Designing a nanobody against the sulfurtransferase subunit TusB

Our target is TusB, a sulfurtransferase complex subunit from Pseudoalteromonas. The site we are looking at combines helices, strands and loops, with several acidic side chains among small polar and hydrophobic ones.

Here is the target: MNNQVINNATLHILSKPITKTEYKKLRDIKNDSDCVLFTRDACYSLLAPHIDISSVIALDIDCEARGIKNEVINLIDYKQWVDLALQYKNILSW

And here is the starting binder, a 115-residue nanobody: QVQLVESGGGLVQAGGSLRLSCAASGFTHQILKMAWYRQAPGKEREWVAAIGGKDGRLKYADSVKGRFTISRDNAKNTVYLQMNSLKPEDTAVYYCYVLAGPYYWGQGTQVTVSA

Here is the predicted structure of the unmutated complex.
């Protein structure tokens, strides 16, 4: 089970498309309390079967701009992104 | 310390109804989305319904629209799934899902719909 109160948790921000191999590496190193946020062109990777869309979040305006409209995707807006960033001590860009 | 406790599953005849509950506790951050997923034997887990999210809307999979209703009691941090007009193909383990930055899965509750 994830524990969102752990201060050593990381917000992982993806801004470029991610391959199956690269995503596996991310999943191997992240903790259960970590959060994975898809932004910009990374959002195209949400269409690929190697991404479990229930396990990640994505920026709404970046998905909308790219025509990505799957109702199951966990969309957040920019205000929610700021709020999430304040909850995590570590932010790692990929 | 986050816990999701599902209840309300069981055996029911086709055309019947069940109401699932998922009580969420131990969250220190705002819950962004609550949802139900299900997994039938030999199939991948599939999304059923969600409440909350960016626009606060209720969303349903096409296969359950008009038959299932998702709702929540904010005072109790509990999400419900009212399932009406049940069909044998609704047979599955139903999982509660909560997003609050991290995401969490319940342990699941079995729903079995007999012909």
């Amino acid at each position: 089970m994830n524990n969102q109160v752990i201060n050593n948790a990381t917000l992982h921000i993806l801004s470029k498309p991610i391959t199956k191999t690269e995503y596996k590496k991310l999943r191997d190193i992240k903790n259960d309390s970590d959060c994975v946020l898809f932004t910009r062109d990374a959002c195209y990777s949400l269409l690929a079967p190697h991404i479990d869309i229930s396990s990640v979040i994505a920026l709404d305006i970046d998905c909308e701009a790219r025509g990505i409209k799957n109702e199951v995707i966990n969309l957040i807006d920019y205000k929610q992104w700021v709020d999430l960033a304040l909850q995590y001590k570590n932010i790692l860009s990929w | 310390q986050v816990q999701l406790v599902e209840s309300g599953g069981g055996l029911v005849q086709a055309g019947g109804s069940l109401r699932l509950s998922c009580a969420a506790s131990g969250f220190t951050h705002q819950i962004l989305k609550m949802a139900w997923y299900r997994q039938a034997p030999g199939k991948e887990r599939e999304w059923v319904a969600a409440i909350g999210g960016k626009d606060g809307r209720l969303k349903y999979a096409d296969s359950v629209k008009g038959r299932f209703t998702i709702s929540r009691d904010n005072a109790k941090n509990t999400v419900y799934l009212q399932m009406n007009s049940l069909k044998p193909e609704d047979t599955a383990v139903y999982y509660c899902y909560v997003l609050a930055g991290p995401y969490y899965w319940g342990q699941g509750t079995q729903v079995t719909v007999s012909a």

Residues are numbered sequentially along each chain, without an antibody numbering scheme. Every structure and binding outcome here is computed, and none has been checked by experiment.

At the start, the binder's CDR1 loop hydrogen-bonds through H29 to target Q87, and through K33 to target V72 and N74. In CDR2, K54 forms a salt bridge with target D60. In CDR3, Y97 hydrogen-bonds to target S54 and N74, while L99, P102 and Y103 pack nearby, alongside framework residues Y37, W47 and W105. Substitutions are always in the binder, and each variant is built from and compared with the best design so far, the reference.

1. The sequence containing H29Q and G101Y is predicted to bind the target more loosely. H29 hydrogen-bonds to target Q87 and packs against it, whereas glutamine only grazes it. In CDR3, tyrosine turns glycine's faint contacts into packing on target L84 and Y88, and binder W47 and K59 reach target E71. Perhaps these gains cannot repay the loss of the histidine. We keep the starting design.

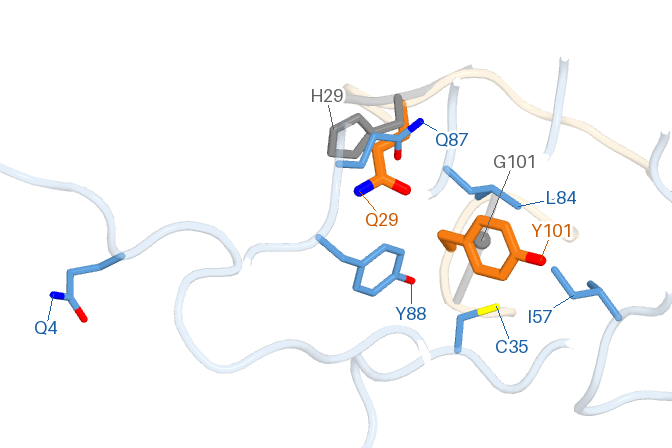
H29Q and G101Y near target L84, Q87 and Y88, with old side chains gray, new ones orange and target residues blue. In every panel, a dashed line is a polar contact in that particular model; the text goes by what most predictions agree on, which may be fewer bonds.

2. The computed binding call for K33E with A100S is a large loss. K33 donates hydrogen bonds to target N74 and the V72 backbone, while A100 only brushes target Q87. The variant has no reliable placement, so we cannot read its contacts. Glutamate cannot donate as lysine does and brings negative charge near target E71, making it the likelier culprit.

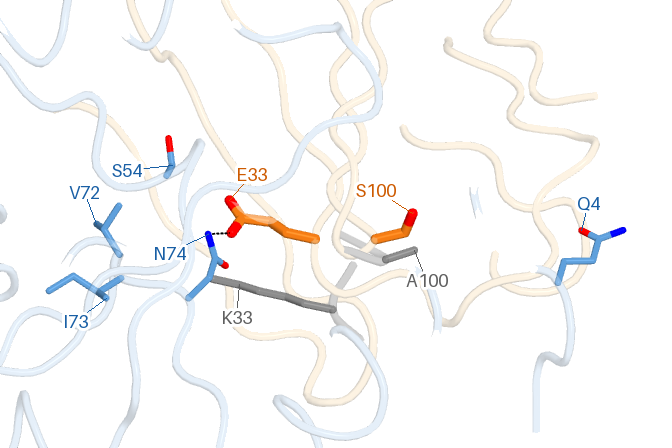
K33E and A100S, shown with target V72, I73 and N74.

3. So here's the deal with the F27T and G101R variant: it is expected to bind much worse. F27 has no lasting contact with the target, and G101 lies lightly against target C35, L84 and Y88. A long, charged arginine may suit that mostly hydrophobic patch poorly, but the docking becomes too uncertain to tell.

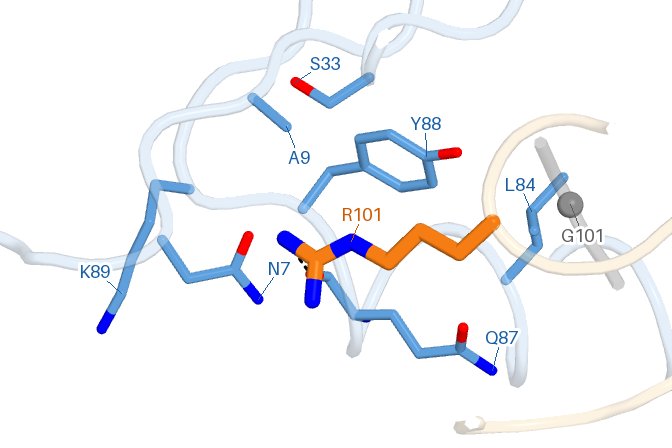
G101R beside target L84, Q87 and Y88.

4. Our model suggests that F27V with L32I enhances recognition of the target. Position 27 makes no stable contact with either side chain. Next to it in CDR1, L32 only skims target I76 and Q80, whereas isoleucine packs against target I76 and L84. Branching closer to the backbone plausibly fits this hydrophobic surface better, though valine could help indirectly through loop shape. Both substitutions enter the reference.

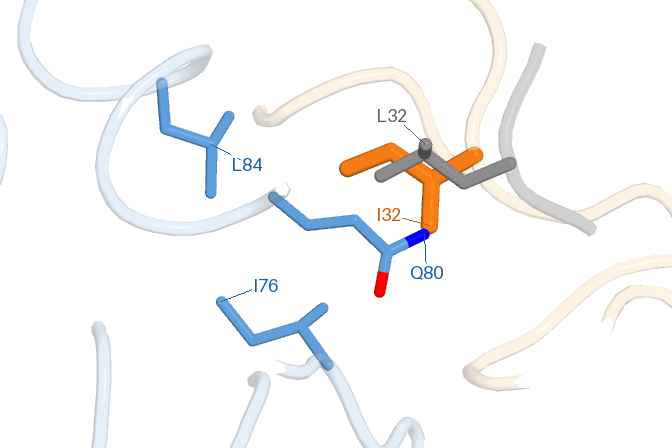
L32I with target I76, Q80 and L84.

5. The sequence containing L99N and Y103L binds far more loosely in the prediction. L99 packs on target I57 and N74, and the polar asparagine keeps only N74. Leucine at 103 still covers target S55, as tyrosine does. Binder K54 trades its packing on target D60 for a salt bridge with D77, and K59 meets target E71. Losing the hydrophobic contact with I57 is a reasonable explanation, and the reference stands.

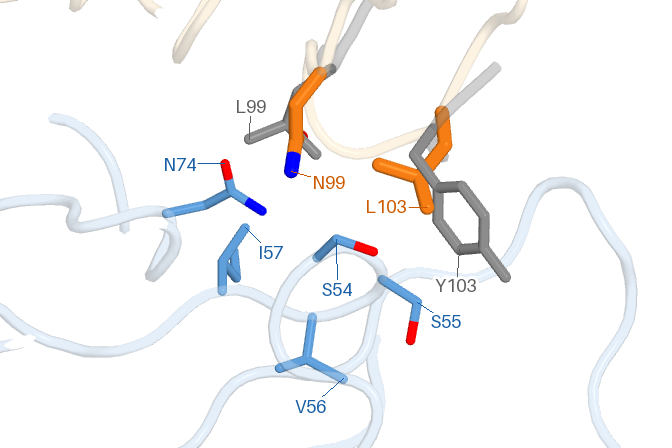
L99N and Y103L near target S55, I57 and N74.

6. For P102D with Y103W, the predicted call is a heavy loss. In the reference these residues rest on target S33 and S55, respectively, but the variant finds no dependable pose. Aspartate removes proline's backbone constraint and puts an acid near target D32 and D34, while tryptophan needs extra room. Either could be responsible.

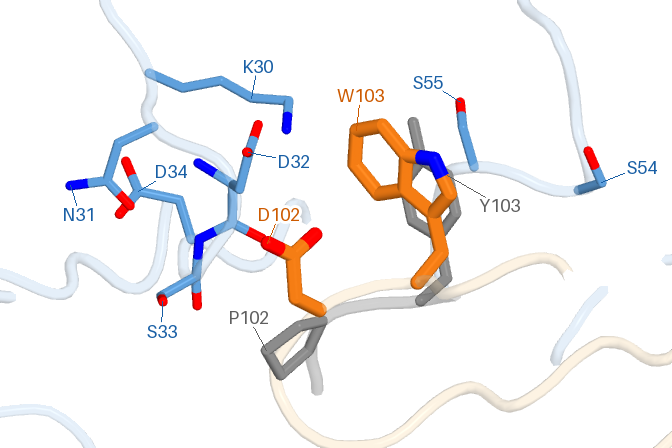
P102D and Y103W laid onto the earlier design's pose, with target D32, S33, D34 and S55.

7. Now the K33R and G101F variant: it is modelled to bind much worse. Arginine preserves the charge and donor chemistry that K33 offers target V72 and N74. Phenylalanine replaces a flexible glycine beside target L84 and Y88. With no trustworthy complex, we cannot separate the two effects, and neither substitution is kept.

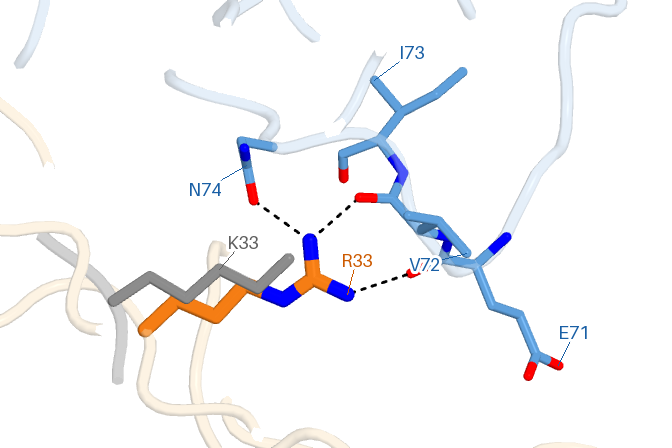
K33R alongside target E71, V72, I73 and N74.

8. Our model suggests that H29F with G101P severely hinders recognition. Phenylalanine keeps a ring at 29 but cannot make histidine's hydrogen bond to target Q87. Proline restricts the backbone where glycine, near target C35, L84 and Y88, allows the most freedom. Both are plausible costs, although the variant's position on the target is unresolved.

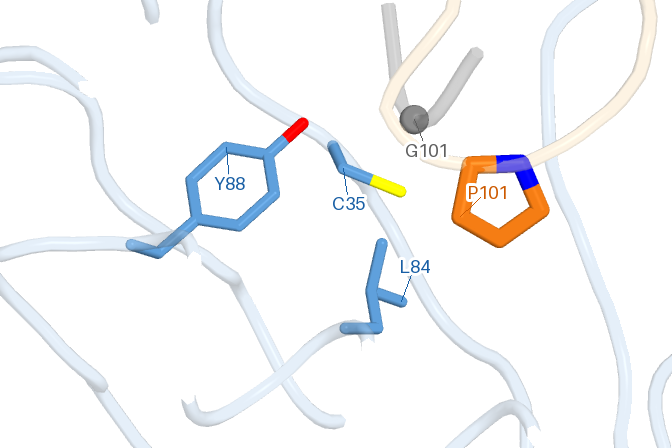
G101P near target C35, L84 and Y88.

9. The sequence containing K33S and Y97T is expected to bind much more loosely. Serine scarcely reaches target N74, losing lysine's hydrogen bonds there and to V72. Threonine gives up tyrosine's bonds to target N74 and the S54 backbone, along with its packing. The binder shifts, and K59 picks up target E71. The lesson seems to be reach: small polar side chains cannot span these gaps.

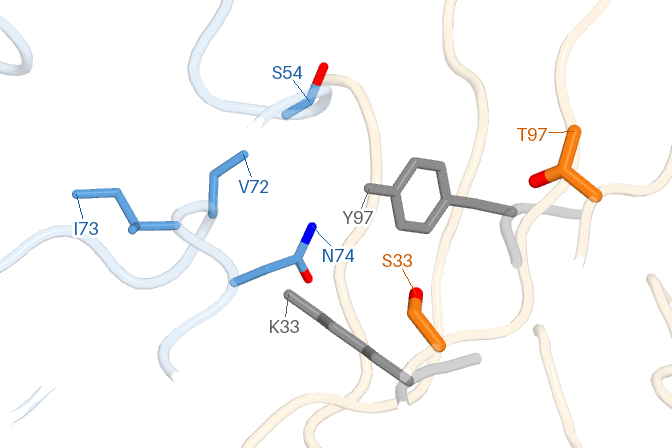
K33S and Y97T with target S54, V72 and N74.

10. The modelled call for K33Y with L99S is a large loss. Both original residues meet target N74, K33 by hydrogen bonding and L99 by packing that extends to target I57. No convincing pose emerges for the variant. Removing the positive charge and the hydrophobic cover together may leave this stretch of the site poorly held.

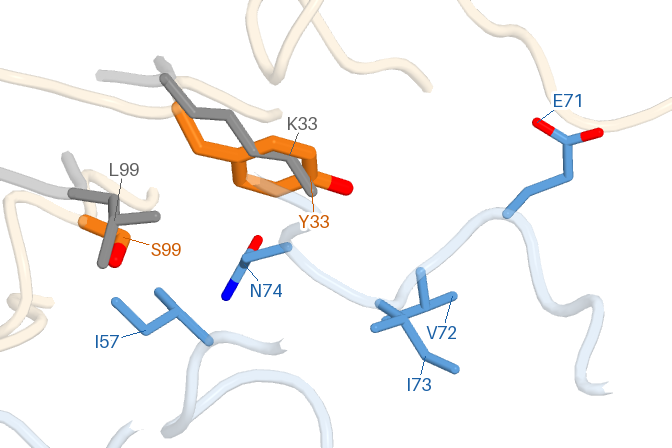
K33Y and L99S around target I57, V72 and N74.

11. Here's the story with G101T and Y103F: the variant is predicted to bind far worse. Threonine adds a branched side chain near target C35 and L84, while phenylalanine merely removes the hydroxyl from the tyrosine lying on target S55. The variant cannot be placed with confidence. Every variant replacing G101 has lost ground, hinting that the loop favors glycine, though each carries another substitution.

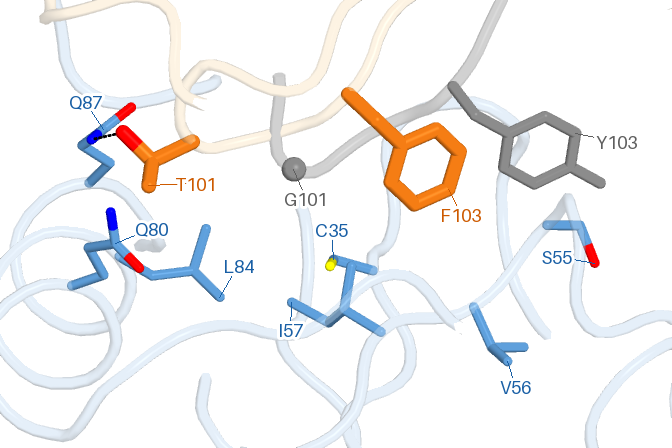
G101T and Y103F with target C35, S55, L84 and Q87.

12. The model suggests that H29I with I32L greatly hinders recognition, and it leaves the pose uncertain. Isoleucine at 29 has no polar group to offer target Q87. At 32, we remove the residue that packs on target I76 and L84. Since the starting design docks with L32, suspicion falls more on H29I, or on the combination.

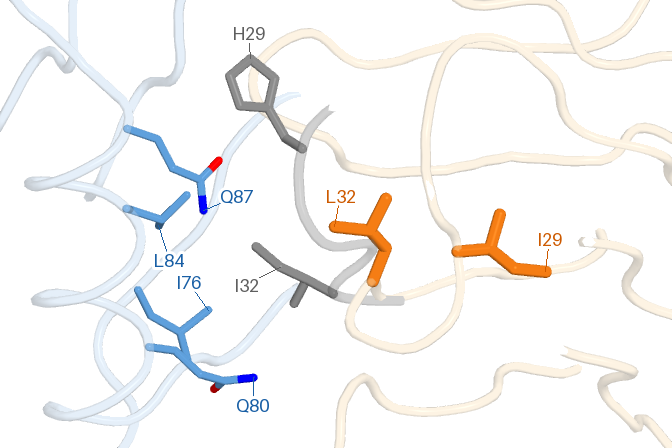
H29I and I32L laid onto the earlier design's pose, near target I76, L84 and Q87.

13. The sequence containing Y97D and P102R is computed to bind far more loosely. Y97 links target S54 and N74, and P102 sits against target S33. Aspartate lacks tyrosine's ring and reach, and arginine lacks proline's rigidity. Those differences could explain the result, but we have no credible new contacts to inspect.

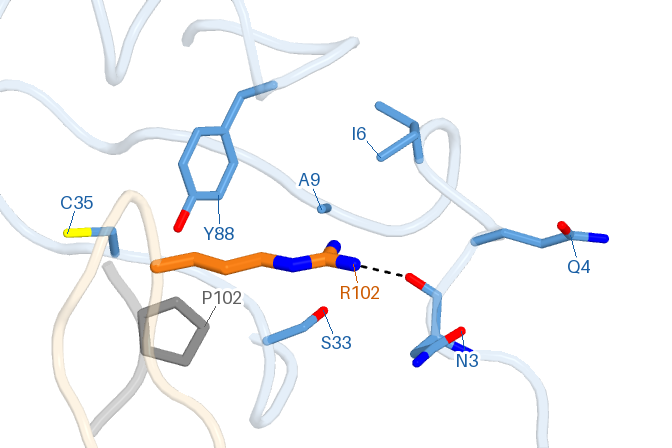
P102R with target I6, S33, C35 and Y88.

14. The predicted call for K33R with K54S is a large gain. Arginine keeps lysine's hydrogen bonds to target V72 and N74, adds bonds to the E71 and I73 backbone, and packs on N74. Its broad guanidinium group is well suited to a run of backbone carbonyls. At binder position 54, serine gives up the salt bridge with target D60 but keeps packing on D60 and I76, and extends it to L75 and D77. It also forms a backbone-to-backbone hydrogen bond with target L75, suggesting that a small side chain lets CDR2 settle closer. Binder K59 meets target E71 as well. Both substitutions join the reference, sharing the credit, and variant 7's trouble now looks more likely to involve G101F.

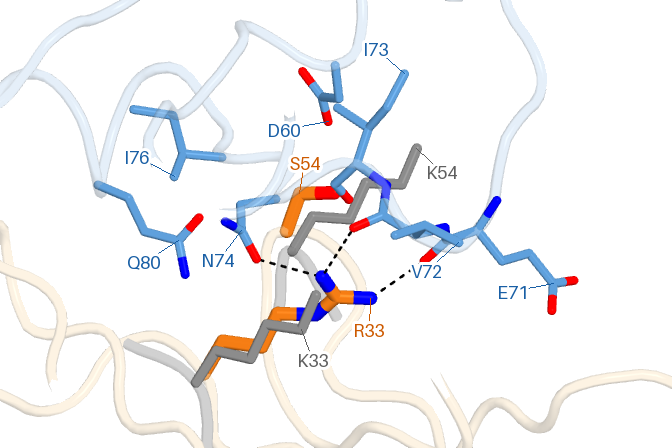
K33R and K54S with target D60, E71, V72, I73, N74 and I76.

15. So what about the S54R and Y103H variant? It is expected to bind much worse. Arginine loses serine's close packing and the backbone bond with target L75, and only grazes target Q80. Histidine adds a hydrogen bond to the target S55 backbone and packing on V56. Meanwhile, binder R33 loses its bond to target V72, and Y97 and W105 stop packing on target S54. The disturbance appears to spread across the interface, so we keep the reference.

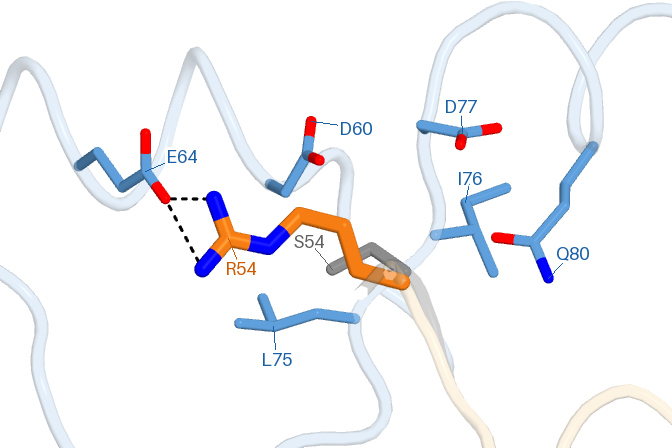
S54R near target D60, L75, I76, D77 and Q80.

16. Our model suggests that H29A with S54R hinders recognition. In the current reference, H29 packs on target I6 and Q87, whereas alanine hardly reaches Q87. Arginine again loses the backbone bond with target L75, making only glancing contact with target D77 and Q80. The setback is smaller than in variant 15, which suggests Y103H contributes to that one.

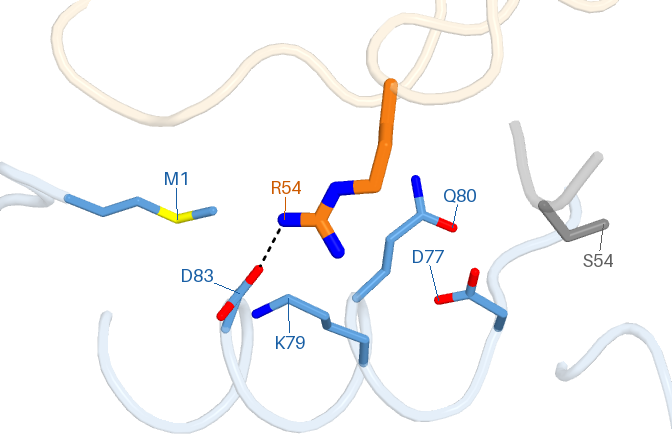
S54R with target D77, K79, Q80 and D83, the old binder laid onto the new pose.

17. The sequence containing H29G and S54K is predicted to bind much more loosely. Glycine loses target I6 and keeps only a trace of contact with Q87. Lysine restores the salt bridge with target D60 and packs on D60 and D77, but loses L75 and I76. A close backbone fit seems worth more than the charge pair, although the missing histidine clouds the comparison.

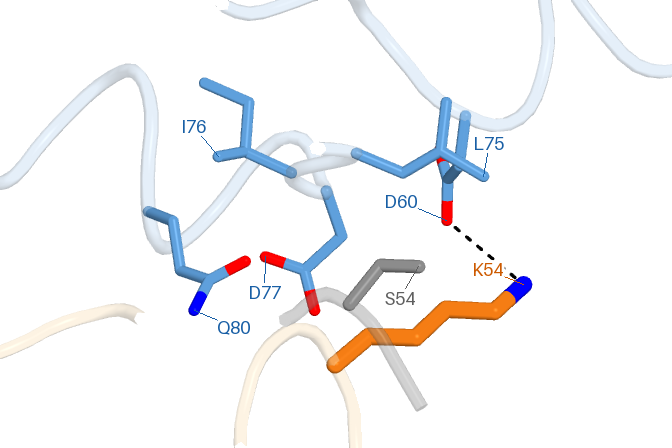
S54K with target D60, L75, I76 and D77.

The best design overall is variant 14, which carries F27V, L32I, K33R and K54S. It is predicted to bind far better than the starting nanobody, with a confidently modelled interface.

Here is its sequence: QVQLVESGGGLVQAGGSLRLSCAASGVTHQIIRMAWYRQAPGKEREWVAAIGGSDGRLKYADSVKGRFTISRDNAKNTVYLQMNSLKPEDTAVYYCYVLAGPYYWGQGTQVTVSA

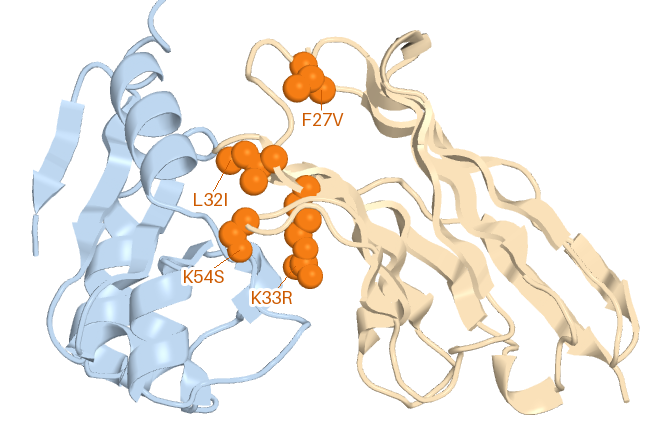
The final complex, with the target pale blue, the binder pale orange and the side chains that differ from the start as orange spheres.

So what does this target want? The predictions favor a long, positive hydrogen-bond donor at binder position 33, with arginine engaging the target loop from E71 to N74. Alongside it, they favor a small residue at binder position 54, where serine accompanies backbone pairing with target L75 and neighboring G53 bonds to target Q80. In CDR1, they favor histidine at 29 against target I6 and Q87, and a branched hydrophobic residue at 32 against target L84.

In CDR3, the favored arrangement has tyrosine at 97 spanning target S54 and N74, leucine at 99 covering target I57, glycine at 101, and P102 and Y103 resting on target S33 and S55. Binder Y37 and W105 pack on target S54, and W47 and K59 on target E71, though none of these four is varied here.

The predictions argue against shortening 33 or 97, making either acidic, making 99 polar, or replacing H29 or G101. They also discourage long basic side chains at binder position 54, however inviting the nearby acids look. Because every variant changes two residues, these preferences remain inferences, but together they favor close fit and hydrogen bonds to the target's backbone over simply adding bulk or charge.